The target is a DUF2188 domain-containing protein from Entomoplasmataceae. Its site is a helical surface where small nonpolar side chains lie among charged and polar ones.

Target sequence: MEKNRWSVERDKKGFIHVRLNQKTGNFKTKAEAIDMARKMAKGNRTILRIHTDKSGYDIVDYTSIQTSNEIFDKTLSDVKLARAELTVAKVEKQKRKSELKVAHETEHYIAKRKYDLAKERLKKSKMNLKNALKNNKRALKTINN

The starting design is a 63-residue minibinder: DDRIIRLIRALLRALRDSGDLDPELVKEIIEAIGFLLDKLEASGGSSEEARRLRREFRRARSN

Structure prediction before any mutation:
């Protein structure tokens, strides 16, 4: 009953293999071997091959798994950058409003236009922050799964 | 790095001219400069400029 063993091995290319191997097997069941092999393949960001008794194998490709952690780190940085840009836009809007309040009649149209452009930049910065927050929340959910 | 440096410079100008700014906005400016300086320093590509901007930040915070 405990003579049928399943092995989890890494080859020279870095691929993780699950095979029936009574000589070197460390797992009693295929399911246990697959669970360990998935952890190893995810950790090494490589391909998992689950061999069958017909000389074939099933492939699970984990080469992109590290992108979940990298995406989270990037999206968090994007949020912080978007907050900094929003702060600049808030300051610019306040500056242009103050300039508009003291503008001479001959300069009022130009000051108004600069203020309107600053308001539009602020709206875009708010939208960019909202989108960055959505991306970061999505990336966090991927890591937690 | 050039985008981060431009942002730091814009925020430092705002901080120097902050007499009329809402106190909450001044706090946001300080936090943003701190984050951007940390990011610029971690990049390693603009160490001399980062040190100069950090000194300017410290002076601006003193008063």
């Amino acid at each position: 009953m405990e003579k049928n063993r399943w092995s989890v091995e890494r080859d020279k290319k870095g691929f993780i293999h699950v095979r029936l191997n009574q000589k070197t097997g460390n797992f009693k069941t295929k399911a246990e071997a697959i669970d360990m092999a998935r952890k190893m393949a995810k950790g090494n960001r490589t391909i998992l091959r689950i061999h069958t008794d017909k000389s074939g194998y099933d492939i699970v490709d984990y080469t992109s798994i590290q992108t979940s952690n990298e995406i989270f780190d990037k999206t968090l940085s994007d949020v912080k950058l978007a907050r900094a840009e929003l702060t600049v836009a808030k300051v610019e809007k306040q500056k242009r409003k103050s300039e508009l309040k003291v503008a001479h009649e001959t300069e009022h149209y130009i000051a108004k236009r600069k203020y309107d452009l600053a308001k539009e930049r602020l709206k875009k910065s708010k939208m960019n922050l909202k989108n960055a927050l959505k991306n970061n929340k999505r990336a966090l959910k991927t890591i937690n799964n | 790095d050039d985008r981060i440096i431009r942002l730091i410079r814009a925020l430092l100008r705002a901080l120097r001219d902050s007499g009329d700014l809402d106190p909450e906005l001044v706090k946001e400016i300080i936090e943003a400069i701190g984050f951007l300086l940390d990011k610029l320093e971690a990049s390693g590509g603009s160490s001399e400029e980062a040190r100069r901007l950090r000194r300017e930040f410290r002076r601006a915070r003193s008063n």

Binder helices 1 and 2 lie against target A84, T87, V88 and V91, with polar contacts to S77, E85, T87, K90 and Q94. All structures and effects on binding here are computed, not measured. Each step alters the parent, the best design so far. Substitutions are always in the binder, and residues numbered above 63 are the target's.

## Step 1

Is the target predicted to be bound better with D20H, L21S and L25S?

Prediction: No, worse. D20, in helix 1, hydrogen-bonds to the backbone at target Q94, loop residue L21 rests against Q94, and L25, in helix 2, covers K90 and V91. None of the replacements keeps a steady contact, probably in part because serine is too short and polar to replace leucine here.

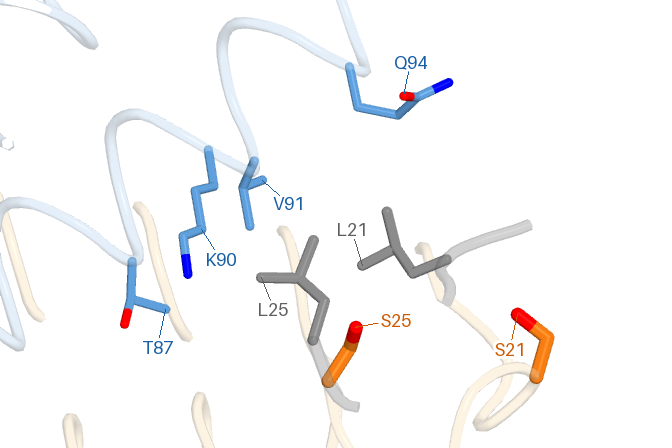
L25S and L21S near target T87, K90, V91 and Q94, with old side chains in gray, new ones in orange and target residues in blue. In every panel, a dashed line is a polar contact in that particular model; a bond that most other predictions lack is treated as absent in the text.

## Step 2

Do L7A and L36R reduce predicted affinity?

Prediction: Yes, sharply. L7, in helix 1, lies against target E85, and L36, in helix 2, against A84. The variant cannot be placed reliably. Shrinking one leucine and putting a charge beside a nonpolar alanine could each contribute.

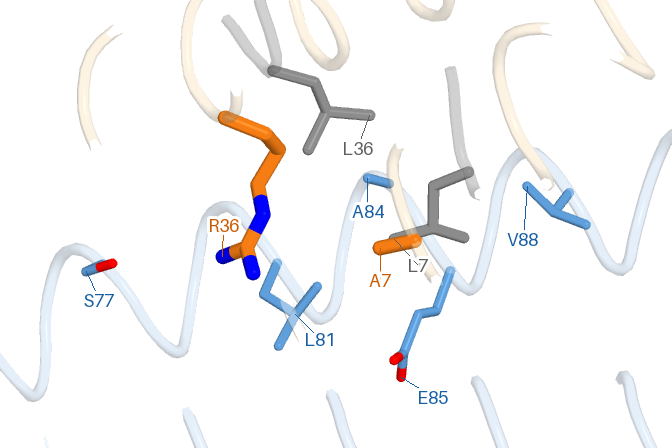
L36R and L7A with target S77, L81, A84, E85 and V88.

## Step 3

Do L21N and I29Y leave the modelled target bound more firmly?

Prediction: No, less firmly. N21 gives up the contact with target Q94. In helix 2, Y29 meets T87 and V91 as isoleucine does, but L25 leaves K90 and V91, and E28 loses its salt bridge to K90. The larger ring may displace these neighbors, a cost that new contacts from L7 and E28 apparently do not repay.

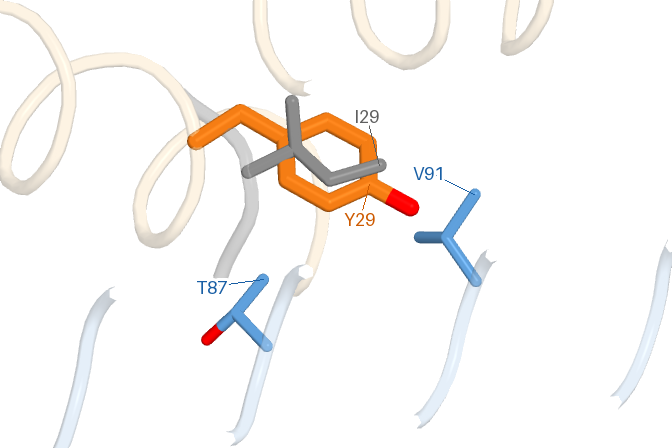
I29Y beside target T87 and V91.

## Step 4

Any predicted binding penalty from A10G and F35Y?

Prediction: Yes, a penalty. Glycine removes the helix 1 methyl group touching target V88 and may loosen the helix. In helix 2, Y35 keeps phenylalanine's contact with K80 but loses L81. Either loss of nonpolar contact could matter.

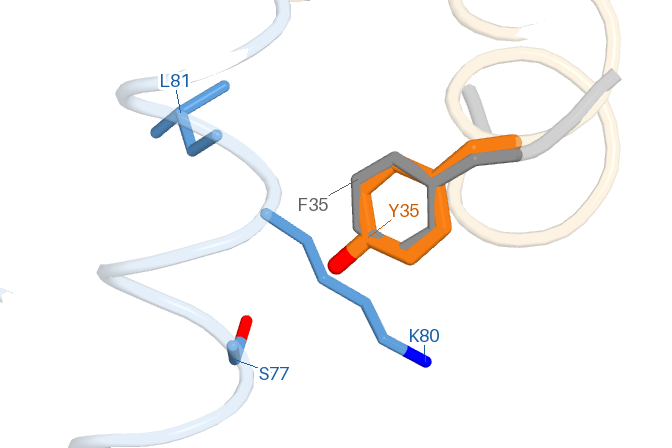
F35Y with target S77, K80 and L81.

## Step 5

Is binding expected to improve with A10T, L21Y and K39R?

Prediction: Yes, it improves. Y21 keeps target Q94 and also reaches V91, plausibly through its broad ring. R39 preserves the hydrogen bond from helix 2 to S77, while T10 only grazes V88 and E92. L7 shifts from E85 to V88, and L25 leaves V91. No substitution can be credited alone, and all three enter the new parent.

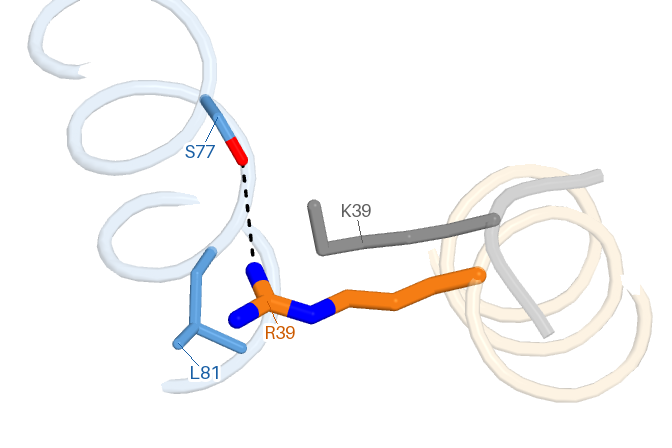
K39R beside target S77 and L81.

## Step 6

Do R3N and A14R lower computed affinity?

Prediction: Yes, greatly. In helix 1, N3 merely brushes target E85, where arginine forms a salt bridge. R14 retains alanine's contact with V91 but extends to K95, bringing positive charges together, and D20 loses its bond to Q94. Both charge changes look unfavorable. The parent stays.

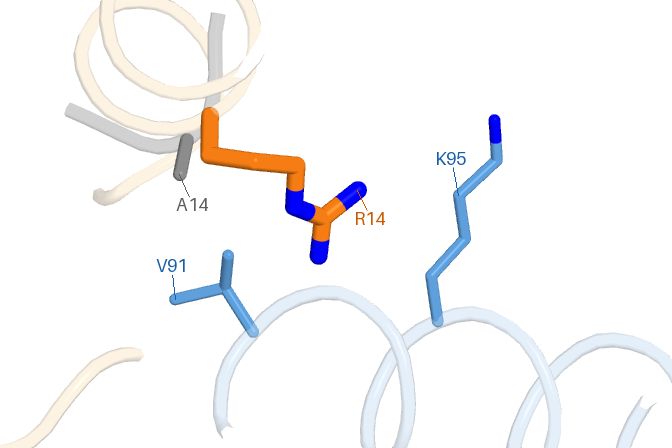
A14R near target V91 and K95.

## Step 7

Would R3N, E28I and L36S give a firmer modelled hold than the parent has?

Prediction: No, a far weaker one. No dependable binding arrangement emerges. The substitutions remove the charges that pair with target E85 and K90, along with the leucine covering A84, so the damage may be spread along the interface.

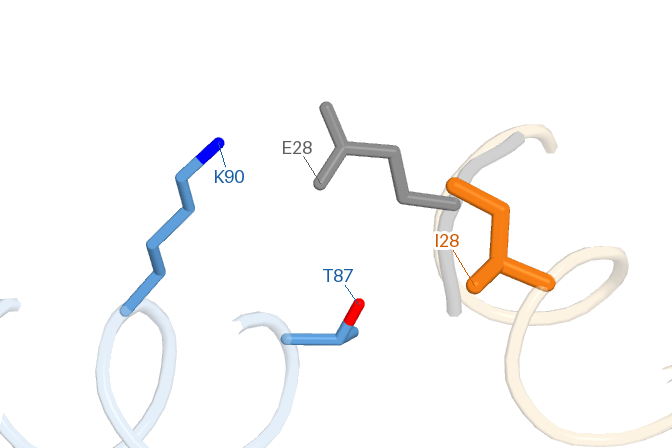
E28I beside target T87 and K90.

## Step 8

Any computed cost to binding from E28Q and L36M?

Prediction: Yes, a cost. Q28 trades the salt bridge with target K90 for a hydrogen bond, and D20 loses its bond to Q94. M36 still touches A84, though flexible methionine may fit less snugly than branched leucine. This step alone cannot separate the causes.

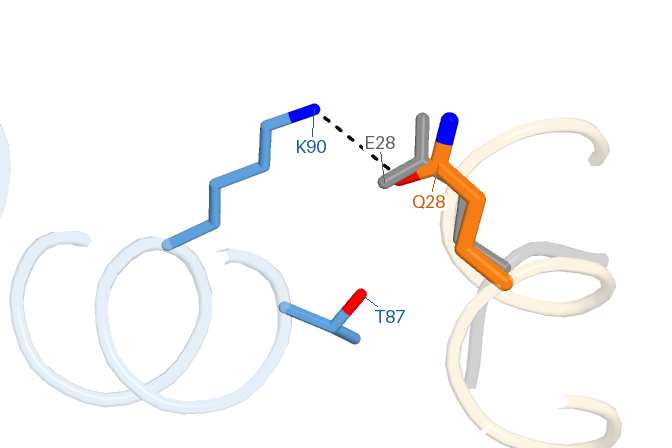
E28Q with target T87 and K90.

## Step 9

Does the binder bind better in the model with L7N and F35I?

Prediction: Yes, better. N7 stays against target V88, and its amide hydrogen-bonds to R121, which leucine's side chain cannot do. I35 keeps K80 and exchanges L81 for A84, while helix 1 residue L11 adds V91 to its contacts. The added polar bond and the repacking may both help. Both substitutions are carried forward.

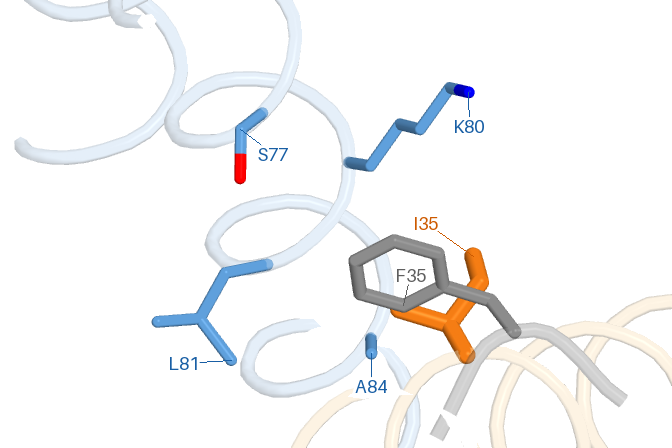
F35I with target S77, K80, L81 and A84.

## Step 10

Do N7H and A14L weaken predicted binding?

Prediction: Yes, severely. H7 lies against target E85, giving up V88 and the bond to R121. L14 still meets V91, but L11 loses T87 and V91, suggesting that extra bulk shifts helix 1. Binder R13 also leaves the like-charged K95, evidently too little compensation.

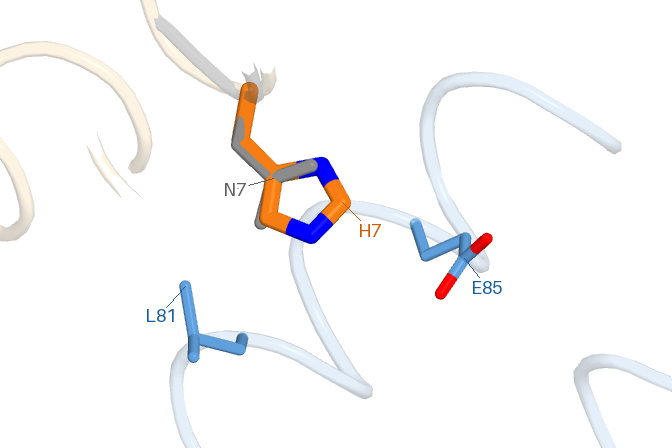
N7H near target L81 and E85, with the old binder laid onto the new pose.

## Step 11

Do D2E and V26I tighten the predicted grip on the target?

Prediction: No, it is about as firm. Position 2, in helix 1, and position 26, in helix 2, have no lasting target contact before or after. These conservative swaps probably leave the interface alone, and the parent is retained.

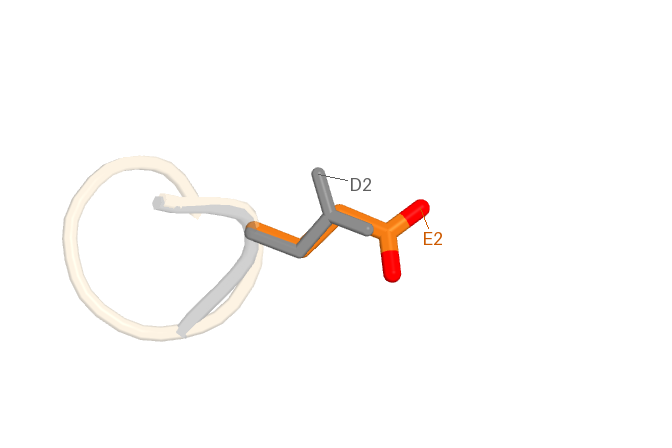
D2E, with no target residue close enough to be drawn.

## Step 12

Any predicted penalty from L11R, R13Q and E28M?

Prediction: Yes, a large one. The model finds no trustworthy placement. L11 nestles among target T87, V88 and V91, a poor setting for a charge, and methionine cannot replace E28's salt bridge to K90. These losses probably outweigh any relief from removing R13's charge near K95.

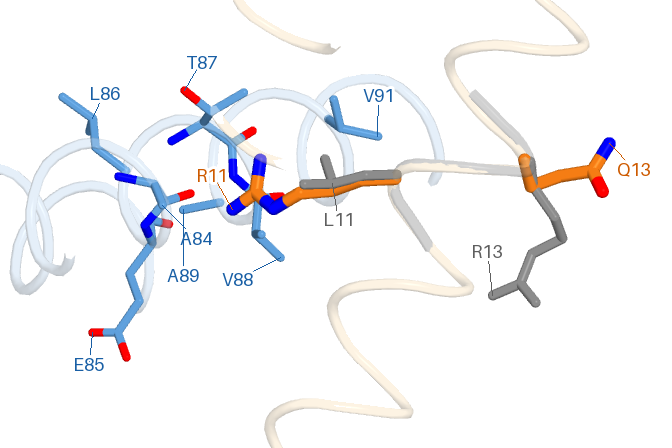
L11R and R13Q, laid onto the earlier design's pose, with target residues A84 through A89 and V91.

## Step 13

Is the target expected to be bound better with R3Q, A32E and L36Y?

Prediction: No, far worse. The bound arrangement becomes uncertain. A32, in helix 2, sits against target A84 and T87, where glutamate would likely bury both bulk and charge. Tyrosine may also crowd A84, and Q3 lacks the charge to pair with E85.

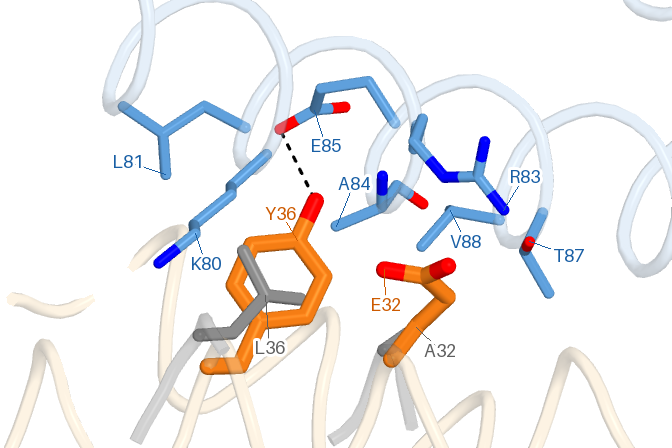
A32E and L36Y with target K80, L81, R83, A84, E85, T87 and V88.

## Step 14

Do L11E, L36S and R39P reduce modelled affinity?

Prediction: Yes, steeply. No reliable complex is obtained. Glutamate, like arginine, probably suits the nonpolar surroundings of position 11 poorly, and serine offers little cover for target A84. Proline removes the side chain that reaches S77 and L81 and may distort helix 2.

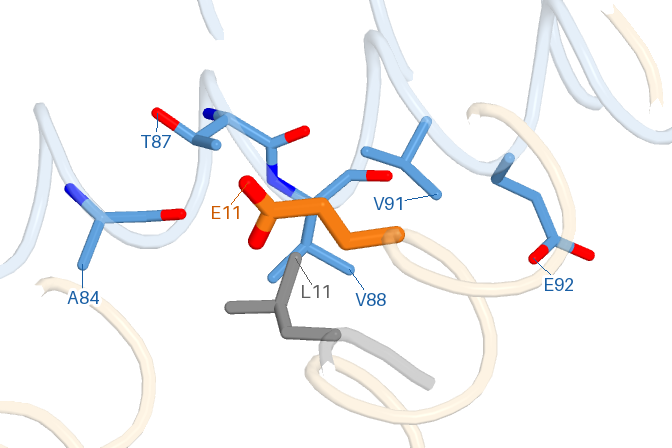
L11E, laid onto the earlier design's pose, with target A84, T87, V88, V91 and E92.

## Step 15

Would E28Q and D38Q leave the target held more firmly in the model?

Prediction: No, about as firmly. Q28 again hydrogen-bonds to target K90 in place of the salt bridge, and position 38, in helix 2, stays out of steady contact. R3 also loses its pairing with E85, so neither salt bridge seems essential. This points toward L36M as the cost in step 8, although the parents differ. Neither substitution is kept.

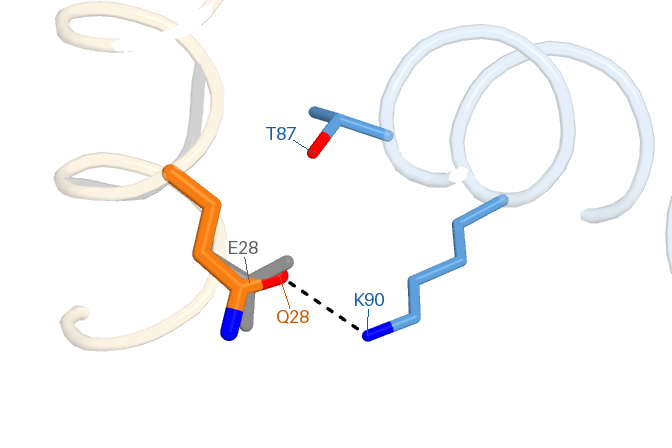
E28Q next to target T87 and K90.

## Step 16

Is any binding penalty expected from T10S, I35L and L36N?

Prediction: Yes, a heavy one. The binder has no convincing position on the target. T10 only skims target V91 and E92, and leucine resembles the I35 resting on K80 and A84. Polar asparagine at position 36, facing A84, is therefore the likeliest cause, though it is not tested alone.

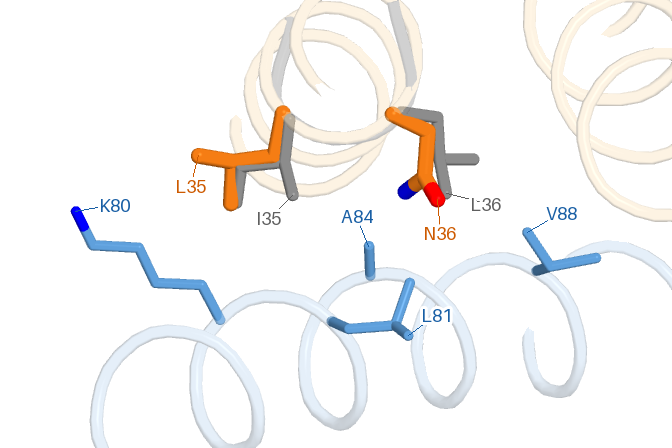
L36N and I35L, laid onto the earlier design's pose, with target K80, L81, A84 and V88.

## Step 17

Is predicted binding better with A14G, L25W and R39K?

Prediction: No, about the same. W25 extends leucine's contact with target K90 to T87 and V91, and E28 gains a hydrogen bond to T87. However, G14 hardly reaches V91, K39 keeps L81 but loses S77, D20 loses Q94, and Y21 leaves both V91 and Q94. Gains and losses may cancel, and the parent stands.

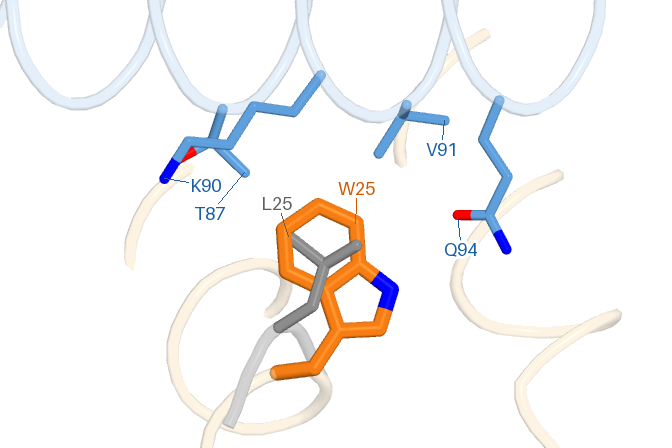
L25W with target T87, K90, V91 and Q94.

## What the target wants

The best design comes from step 9 and carries L7N, A10T, L21Y, F35I and K39R. It is predicted to bind far better than the starting design, with a confidently modelled interface.

Final sequence: DDRIIRNIRTLLRALRDSGDYDPELVKEIIEAIGILLDRLEASGGSSEEARRLRREFRRARSN

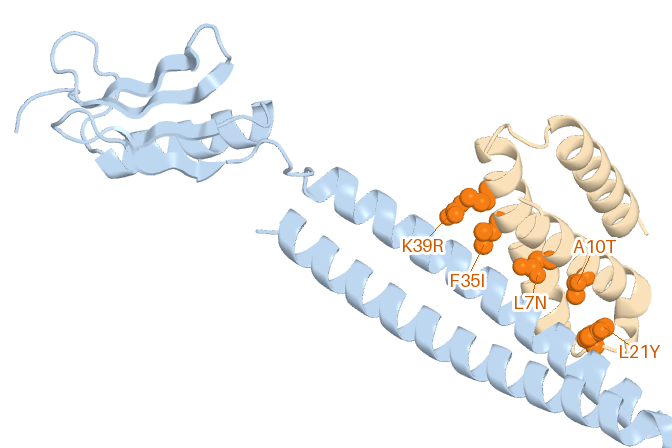
The whole final complex, with the target in pale blue, the binder in pale orange and side chains that differ from the start as orange spheres.

The predictions favor a close nonpolar fit along target A84, T87, V88 and V91, supplied by binder L11, I29, I35 and L36, with small side chains at 14 and 32. Every variant replacing L11 or L36 fares worse, although always alongside other substitutions. Positions 21 and 25 appear to suit large nonpolar or aromatic side chains near target K90, V91 and Q94.

Around this core, the favored design has polar partners: N7 for target R121, D20 for the backbone at Q94, R39 for S77, R3 for E85 and E28 for K90. Glutamine seems tolerable at 28, and lysine at 39.

The predictions argue against charge at 11 or 32, bulk at 14, short polar residues at 21, 25 or 36, and proline at 39. Even nonpolar or aromatic replacements for L36 appear risky.